Designing a minibinder against an AAA+ ATPase domain-containing protein

Target sequence: MNEENKIKVPPAFSYKDIAKRKFNTMKFEGDWLELIGEPEVSGCWIIWGLSGNGKTRFALQLAKYLTKFQKVFYNTLEEGMKLSFRKALEANNMQSVGSRFSFYSDDLEQLKARLRKERSPNIIFIDSLQYLSANREDLKALLNEFKNKLFIFISHAQGSQPKGEVADEIRYHSDVKIRVHKFLASPAETTRYGGNKPMVIWEEGYRRENVILN

Starting binder sequence: GLEEKQNARAEAFMGYAKDTESDDAFKALMDAQNALYMYLYDIDDDDEYDELDEFIGHIFKLFLALVGGNQAAIEKEKAYFKSKGFDLDLSQ

Predicted structure:
Amino acid sequence: MNEENKIKVPPAFSYKDIAKRKFNTMKFEGDWLELIGEPEVSGCWIIWGLSGNGKTRFALQLAKYLTKFQKVFYNTLEEGMKLSFRKALEANNMQSVGSRFSFYSDDLEQLKARLRKERSPNIIFIDSLQYLSANREDLKALLNEFKNKLFIFISHAQGSQPKGEVADEIRYHSDVKIRVHKFLASPAETTRYGGNKPMVIWEEGYRRENVILN
Amino acid sequence: GLEEKQNARAEAFMGYAKDTESDDAFKALMDAQNALYMYLYDIDDDDEYDELDEFIGHIFKLFLALVGGNQAAIEKEKAYFKSKGFDLDLSQ
């Protein structure tokens, strides 16, 4: 029987496979636990917000926290290798986690080549989705090939929603959906993992934007 | 090989250290650093992986110490690299 005519038989789960699944969550603590819950190590998340509302600061804080669990690759597409990104890295003390945090500017094919490497990072930030130049089918294929990885998409916003049809589709299927507005990170709905409490990204920025401007 | 990639990284790093606000110098350093990451991802041996991984982490620490002008951190990382056989002249 050739490959094209076979009915696929799912692999039998061993005790090791079952145990691996049950230990494939990240034990979040504190504000991260309240915001997100205890998430799985793989999946798809989306974070969106308007320019100047703290999106990059939040993304780097989250990336830094996630290095406690897995290596993180930050695909800096919008800002690339500019001074503003270097200053953001310094301001968030990203060097403290050493090589557990890495960054570069990969297009889609370069990203896939990186992630096919056996010891590549398992948590991938895309900043921003609009700069990846990927259509719906490209993103679906990417997520399908790397099912064991966690993709965190940073998106522009239009009003209170992610900007565009591709971003909205990612939002619909995302396990964690966070809106960043005036230095507050808020789950758009209780996450799949039970998190539902907003997080202040930067106290001073939050107070200025929400005390004075509200 | 690895030695070639580390030499390219050291050269790019010295260029960046002389002008930490240059976007071009930063890109050159990140291209060299990326070549080291791509090499790291293919290492099978855990001890070899851990050794290069630690080295790359110290490159990142020194890079951001230079961005921030943290002289104490700069000297600390220079001592690390000297202990590994790399005497970094950052005064030029």
């Amino acid at each position: 029987m050739n490959e094209e005519n076979k009915i696929k038989v799912p692999p039998a789960f061993s005790y090791k496979d079952i145990a691996k699944r049950k230990f494939n969550t990240m034990k979040f603590e504190g504000d991260w636990l309240e915001l997100i819950g205890e998430p799985e190590v793989s999946g798809c998340w989306i974070i969106w917000g308007l320019s100047g509302n703290g999106k990059t600061r939040f993304a780097l804080q989250l990336a830094k926290y996630l290095t406690k669990f897995q290596k993180v690759f930050y695909n800096t597409l919008e800002e690339g290798m500019k001074l503003s990104f270097r200053k953001a890295l310094e301001a968030n003390n990203m060097q403290s986690v050493g090589s557990r945090f890495s960054f570069y500017s990969d297009d889609l094919e370069q990203l896939k080549a990186r992630l096919r490497k056996e010891r590549s990072p398992n948590i991938i930030f895309i900043d921003s989705l609009q700069y990846l130049s990927a259509n719906r089918e490209d993103l679906k294929a990417l997520l399908n090939e790397f099912k064991n990885k966690l993709f965190i998409f940073i998106s522009h916003a239009q009003g209170s929603q992610p900007k565009g049809e591709v971003a909205d589709e990612i939002r619909y299927h995302s396990d964690v959906k966070i809106r960043v507005h005036k230095f507050l990170a808020s789950p758009a709905e209780t996450t799949r993992y039970g998190g539902n409490k907003p997080m202040v990204i930067w106290e001073e920025g939050y107070r200025r934007e929400n005390v004075i401007l509200n | 090989g690895l030695e070639e990639k580390q030499n390219a990284r050291a050269e790019a790093f010295m260029g960046y250290a002389k002008d930490t606000e240059s976007d071009d110098a930063f890109k050159a350093l990140m291209d060299a650093q990326n070549a080291l990451y791509m090499y790291l991802y293919d290492i099978d041996d855990d001890d070899e992986y851990d050794e290069l991984d630690e080295f790359i982490g110290h490159i990142f620490k020194l890079f951001l110490a230079l961005v921030g002008g943290n002289q104490a951190a700069i000297e600390k990382e220079k001592a690390y690299f000297k202990s590994k056989g790399f005497d970094l002249d950052l005064s030029q």

All structures and outcomes described here were predicted by computation, and none was tested in the laboratory.

Round 1. The Y16->F/M30->H variant was set against the starting binder, and its predicted binding was superior. In binder helix 2, M30 had rested against target M81 and F103. H30 kept both contacts, reached target Y104 and hydrogen-bonded to the backbone of F103. Histidine offers both a flat ring and polar nitrogens, which plausibly suited this aromatic stretch of target strand. In binder helix 1, Y16 had only grazed target R86, and F16 made no lasting contact. Neither mutation could be credited alone, and both entered the parent sequence, the best design so far.

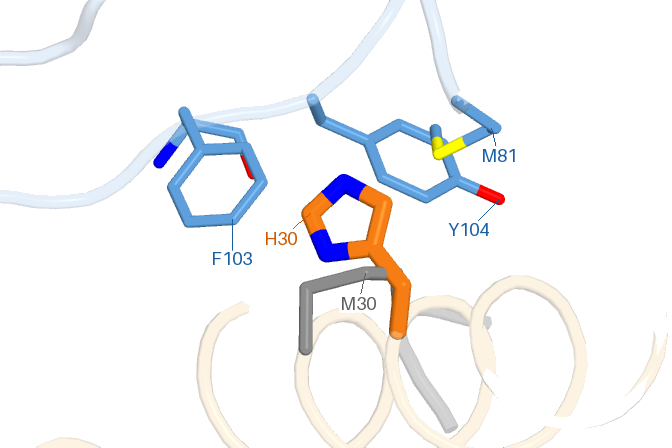
Binder M30->H beside target M81, F103 and Y104, with the old side chain in gray, the new one in orange and target residues in blue. In every panel, a dashed line is a polar contact in that particular model; the text counts only contacts that most of the models share.

Round 2. With Q6->K, predicted binding was impaired. Neither residue at this helix 1 position engaged the target. Elsewhere, binder H30 lost its hydrogen bond to target F103 and its contact with Y104, and binder K61 left target Q95. Gains by binder D23 and D44 apparently did not compensate. How the added charge produced these distant shifts was unclear, and Q6 was kept.

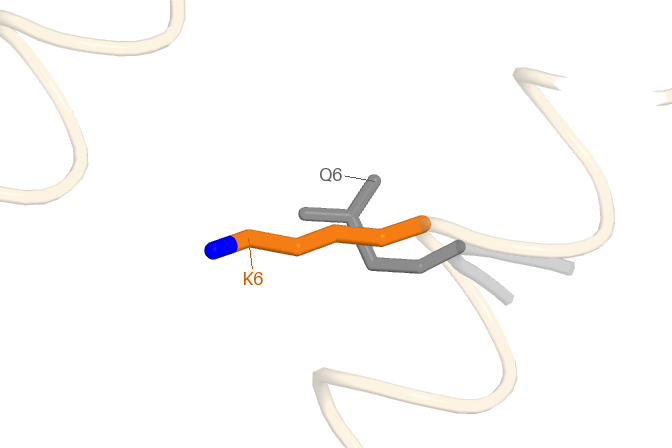
Binder Q6->K, with no target residue near enough to be drawn.

Round 3. Y37->H had no appreciable effect on modelled binding. In binder helix 2, Y37 had lain against target S102 and hydrogen-bonded to the backbone of target S99. The shorter histidine kept only the S102 contact. Binder H30 and F60 also lost contacts around target F103, while binder D23 gained some with target K82 and L83. Either these changes balanced or the tyrosine's hydrogen bond was worth little. The parent sequence was unchanged.

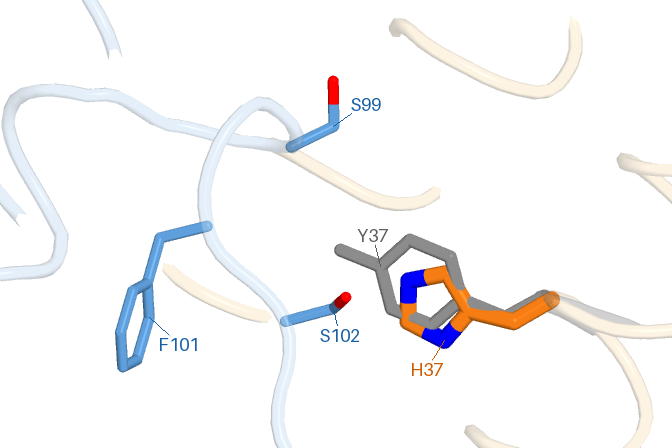
Binder Y37->H beside target S99, F101 and S102.

Round 4. The mutation I59->G outperformed the parent sequence in predicted binding. Position 59 lay in binder helix 3, and neither residue there touched the target consistently, so the contacts did not explain the gain. Glycine usually destabilizes a helix, although removing a bulky side chain might have let the helices settle differently. G59 was carried forward.

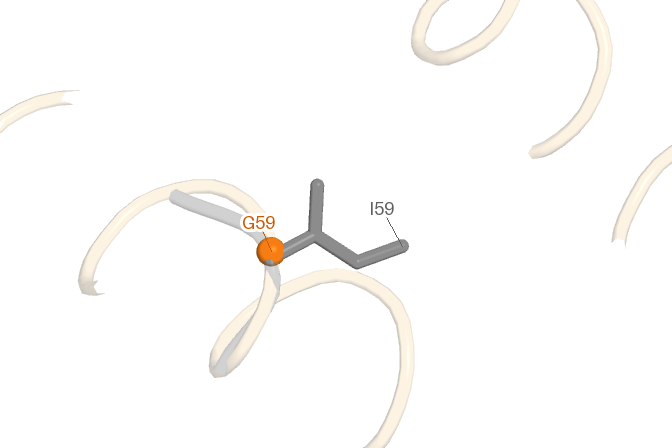
Binder I59->G, with the old binder overlaid on the new pose and no target residue close enough to show.

Round 5. The Y37->H variant was compared with the parent sequence, now containing G59, and its computed binding was essentially indistinguishable. Here binder Y37 had hydrogen-bonded to the backbones of target S99 and F101. H37 gave up those bonds but stayed against target S102, and binder D23 picked up target K82. Exposed backbone groups can bond to water instead, which may be why the loss cost so little. Y37 stayed.

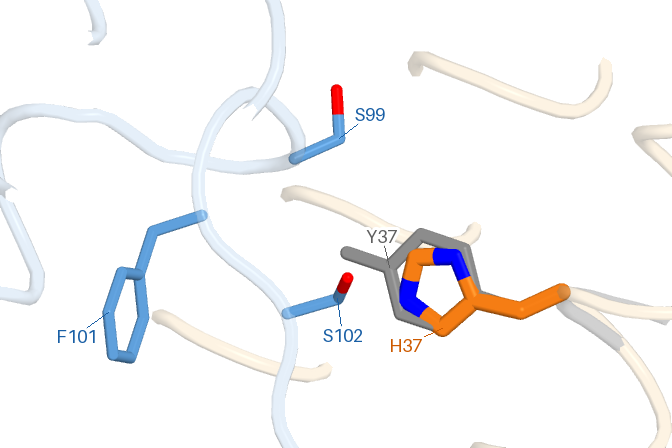
Binder Y37->H near target S99, F101 and S102.

Round 6. Predicted binding improved with E54->D. This mutation shortened a side chain in binder helix 3 while keeping its negative charge. Neither residue made a stable contact with the target, and the only interface change was that binder H30 no longer touched target M81. The contacts thus offered no clear reason for the improvement. D54 joined the parent sequence.

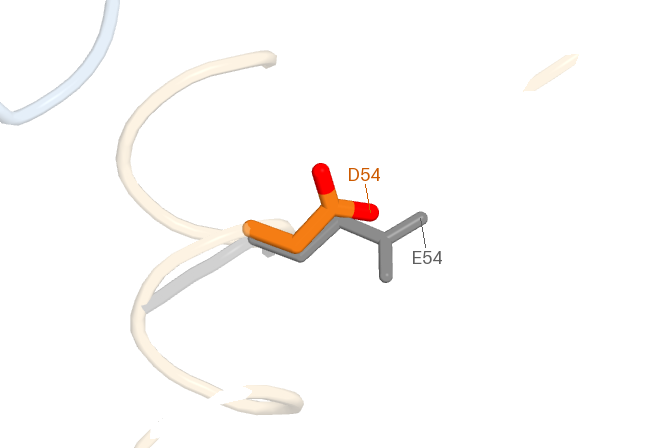
Binder E54->D, with no target residue within drawing distance.

Round 7. V67->H was strongly unfavorable for modelled binding. In binder helix 3, V67 had nestled against R86, K87 and E90 of a target helix, whereas H67 held none of them. Charged residues like these have hydrocarbon stems that can cradle a small nonpolar group, and the larger, more polar ring probably did not fit. Binder D23 also lost its salt bridge to target R86, which paired with binder E21 instead. V67 was retained.

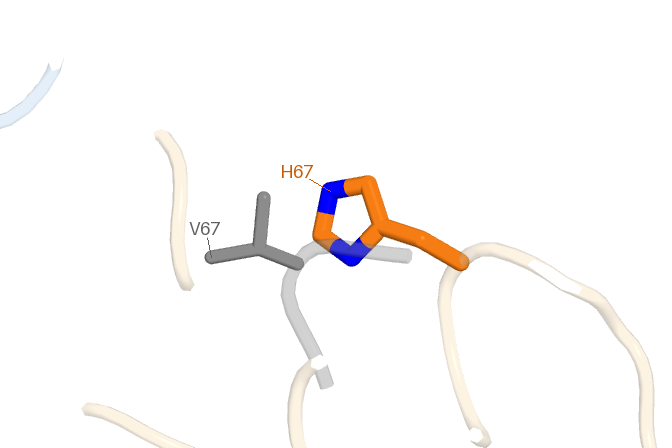
Binder V67->H, with the old binder superimposed on the new pose and no target residue near enough to appear.

Round 8. The mutation E21->Q roughly matched the parent sequence in predicted binding. In the loop before binder helix 2, glutamate and glutamine both leaned on target L83. The two are similar in size and shape, so the result suggested that the negative charge was dispensable here. The parent sequence kept E21.

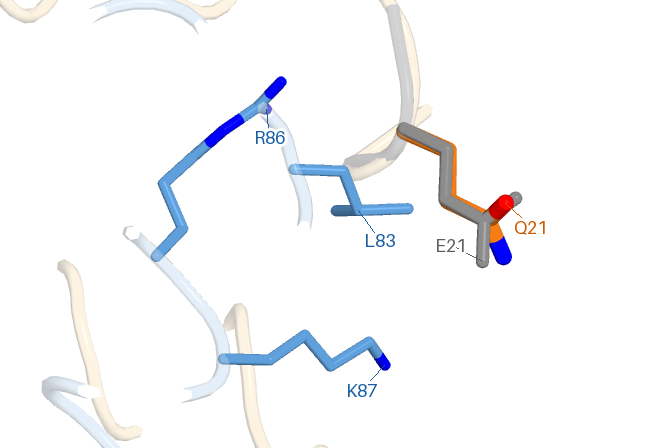
Binder E21->Q beside target L83, R86 and K87.

Round 9. The N34->S/D53->N variant was set against the parent sequence, and its predicted binding was far inferior. In binder helix 2, S34 still touched target Y104 and hydrogen-bonded to target R114, as N34 had. In binder helix 3, N53 kept a hydrogen bond to target S99 but, being neutral, lost the salt bridge to target K71. That ion pair was the most obvious suspect, although the mutations were not separated and packing also shifted at binder H30, Y37 and K61, among others. Neither mutation was adopted.

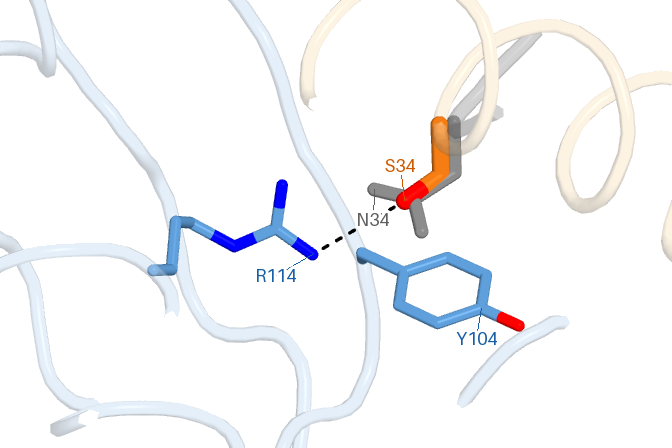
Binder N34->S beside target Y104 and R114.

Round 10. With D46->N, computed binding was impaired. Near the start of binder helix 3, D46 had formed a salt bridge with target R119, and N46 made a hydrogen bond in its place. Binder H30, Y37 and K61 also lost their packing against target Y104, S99 and Q95, respectively, while binder D23 and F60 gained contacts. The penalty may therefore have reflected this wider rearrangement more than the missing charge. D46 remained.

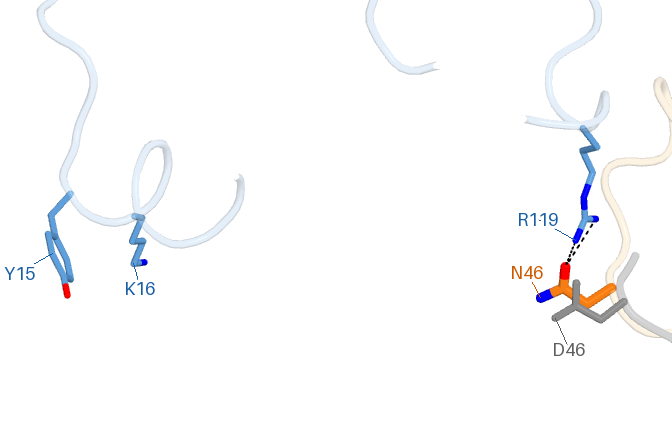
Binder D46->N beside target Y15, K16 and R119.

Round 11. E21->D/L64->V was about neutral for predicted binding. The shorter D21 in the binder loop only brushed target L83 and R86. In binder helix 3, V64 held on to target E90 and Q95 but no longer reached L89. Binder F26 and F63 also drew away from target F103, and binder T20 lost its backbone hydrogen bond to target R86. A smaller nonpolar residue at position 64 seemed tolerable, at least in this pairing, but neither mutation was kept.

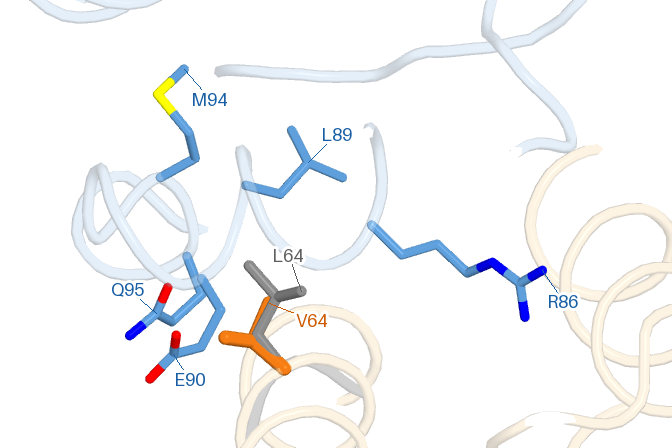
Binder L64->V among target R86, L89, E90, M94 and Q95.

Round 12. The mutation D46->Q stood about level with the parent sequence in modelled binding. Like asparagine, glutamine traded the salt bridge with target R119 for a hydrogen bond, but it left the other contacts intact. The charge thus appeared inessential, and the longer amide may have reached the arginine without disturbing the interface. D46 stayed in the parent sequence.

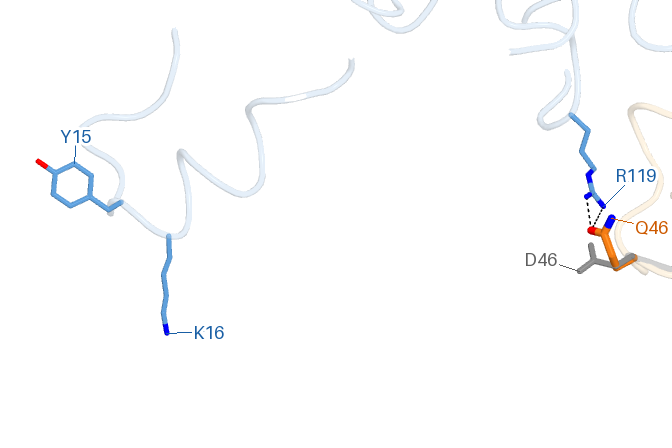
Binder D46->Q beside target Y15, K16 and R119.

Round 13. The D31->E variant was compared with the parent sequence, and its predicted binding was much the same. In binder helix 2, D31 had hydrogen-bonded to target Y104, whereas the longer E31 merely skimmed it. That bond probably contributed little overall. D31 was retained.

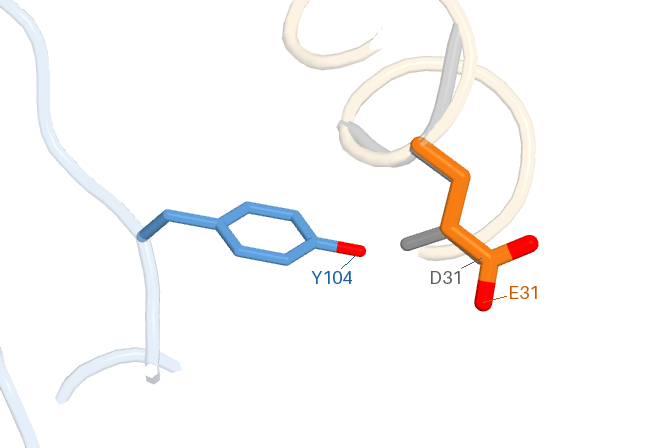
Binder D31->E beside target Y104.

Round 14. Computed binding was preserved with E21->K/Y37->S. Binder K21 lay against target L83 despite the reversed charge. The small S37 lost all of the tyrosine's contacts with target S99, F101 and S102, but binder D53 gained a backbone hydrogen bond to S99 and binder I56 moved against it, perhaps making up the difference. Neither mutation was carried forward.

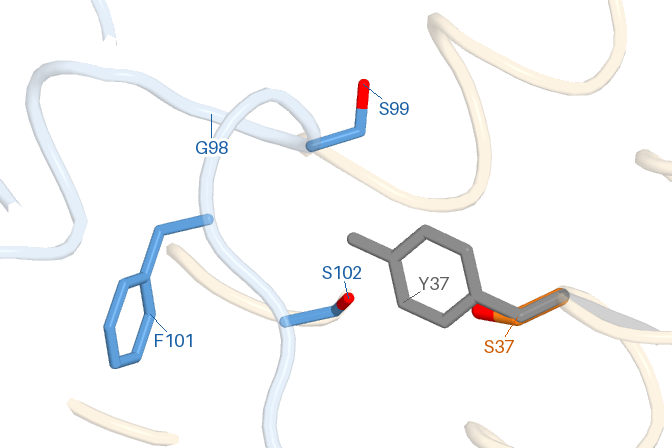
Binder Y37->S beside target G98, S99, F101 and S102.

Round 15. E21->V was strongly unfavorable for predicted binding. Binder V21 lost the contact with target L83. Charge was an unlikely cause, since variants with glutamine or lysine had held level, and the aspartate variant had managed with only a glancing contact. Valine was the only nonpolar, beta-branched residue tried here, so it may have distorted the loop or altered how the binder sat. E21 was kept.

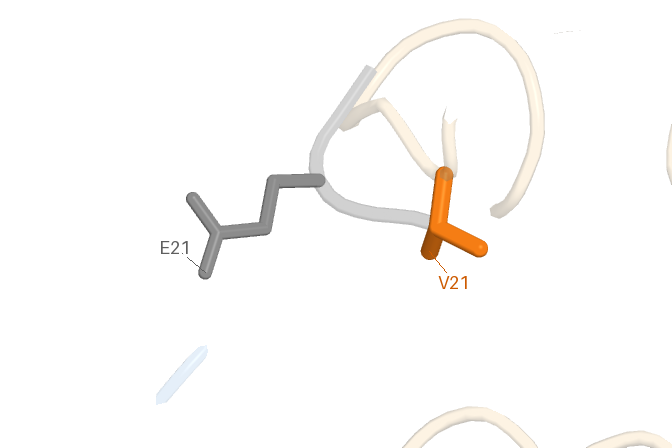
Binder E21->V, with the old binder laid over the new pose and no target residue close enough to draw.

The best design was the parent sequence established in round 6, carrying Y16->F/M30->H/E54->D/I59->G. Its predicted binding was far better than that of the starting binder, and its interface was modelled with confidence.

Final binder sequence: GLEEKQNARAEAFMGFAKDTESDDAFKALHDAQNALYMYLYDIDDDDEYDELDDFIGHGFKLFLALVGGNQAAIEKEKAYFKSKGFDLDLSQ

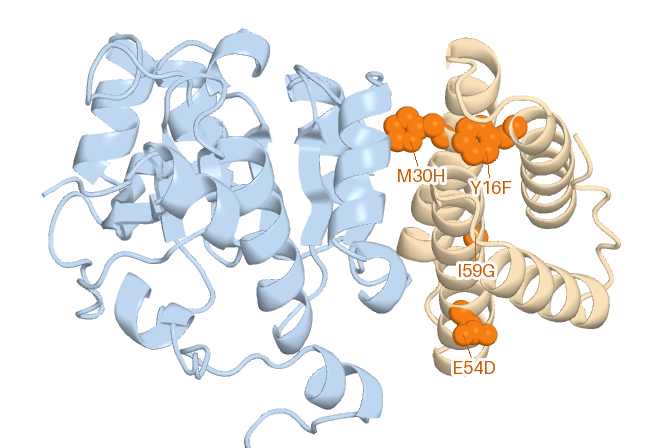
The whole final complex, with the target in pale blue, the binder in pale orange and the side chains that differ from the start as orange spheres.

For this target, the predictions favored a binder that laid aromatic and nonpolar side chains from helices 2 and 3 across its surface. Binder F26, H30 and F63 covered the region of target M81, R86, F103 and Y104, while binder M38 and Y41 lay along target R114 and K117. Binder F60, L64 and V67 followed the target's helical surface from R86 to Q95. Many of these positions were never varied, so their roles rested on modelled contacts alone. Among those tested, the predictions favored histidine at 30, introduced together with F16, and a small nonpolar residue at 67, with leucine or valine acceptable at 64.

Around this core, the favored design paired binder D23, D42, D46 and D53 with target R86, K117, R119 and K71, respectively. Binder position 46 accepted aspartate or glutamine, position 21 accepted polar residues regardless of charge, and positions 31 and 37 could give up their hydrogen bonds. Binder G59 and D54 were favored without steady contact with the target. The changes to avoid, according to the predictions, were above all V67->H, E21->V and the pair N34->S/D53->N, followed by D46->N and Q6->K.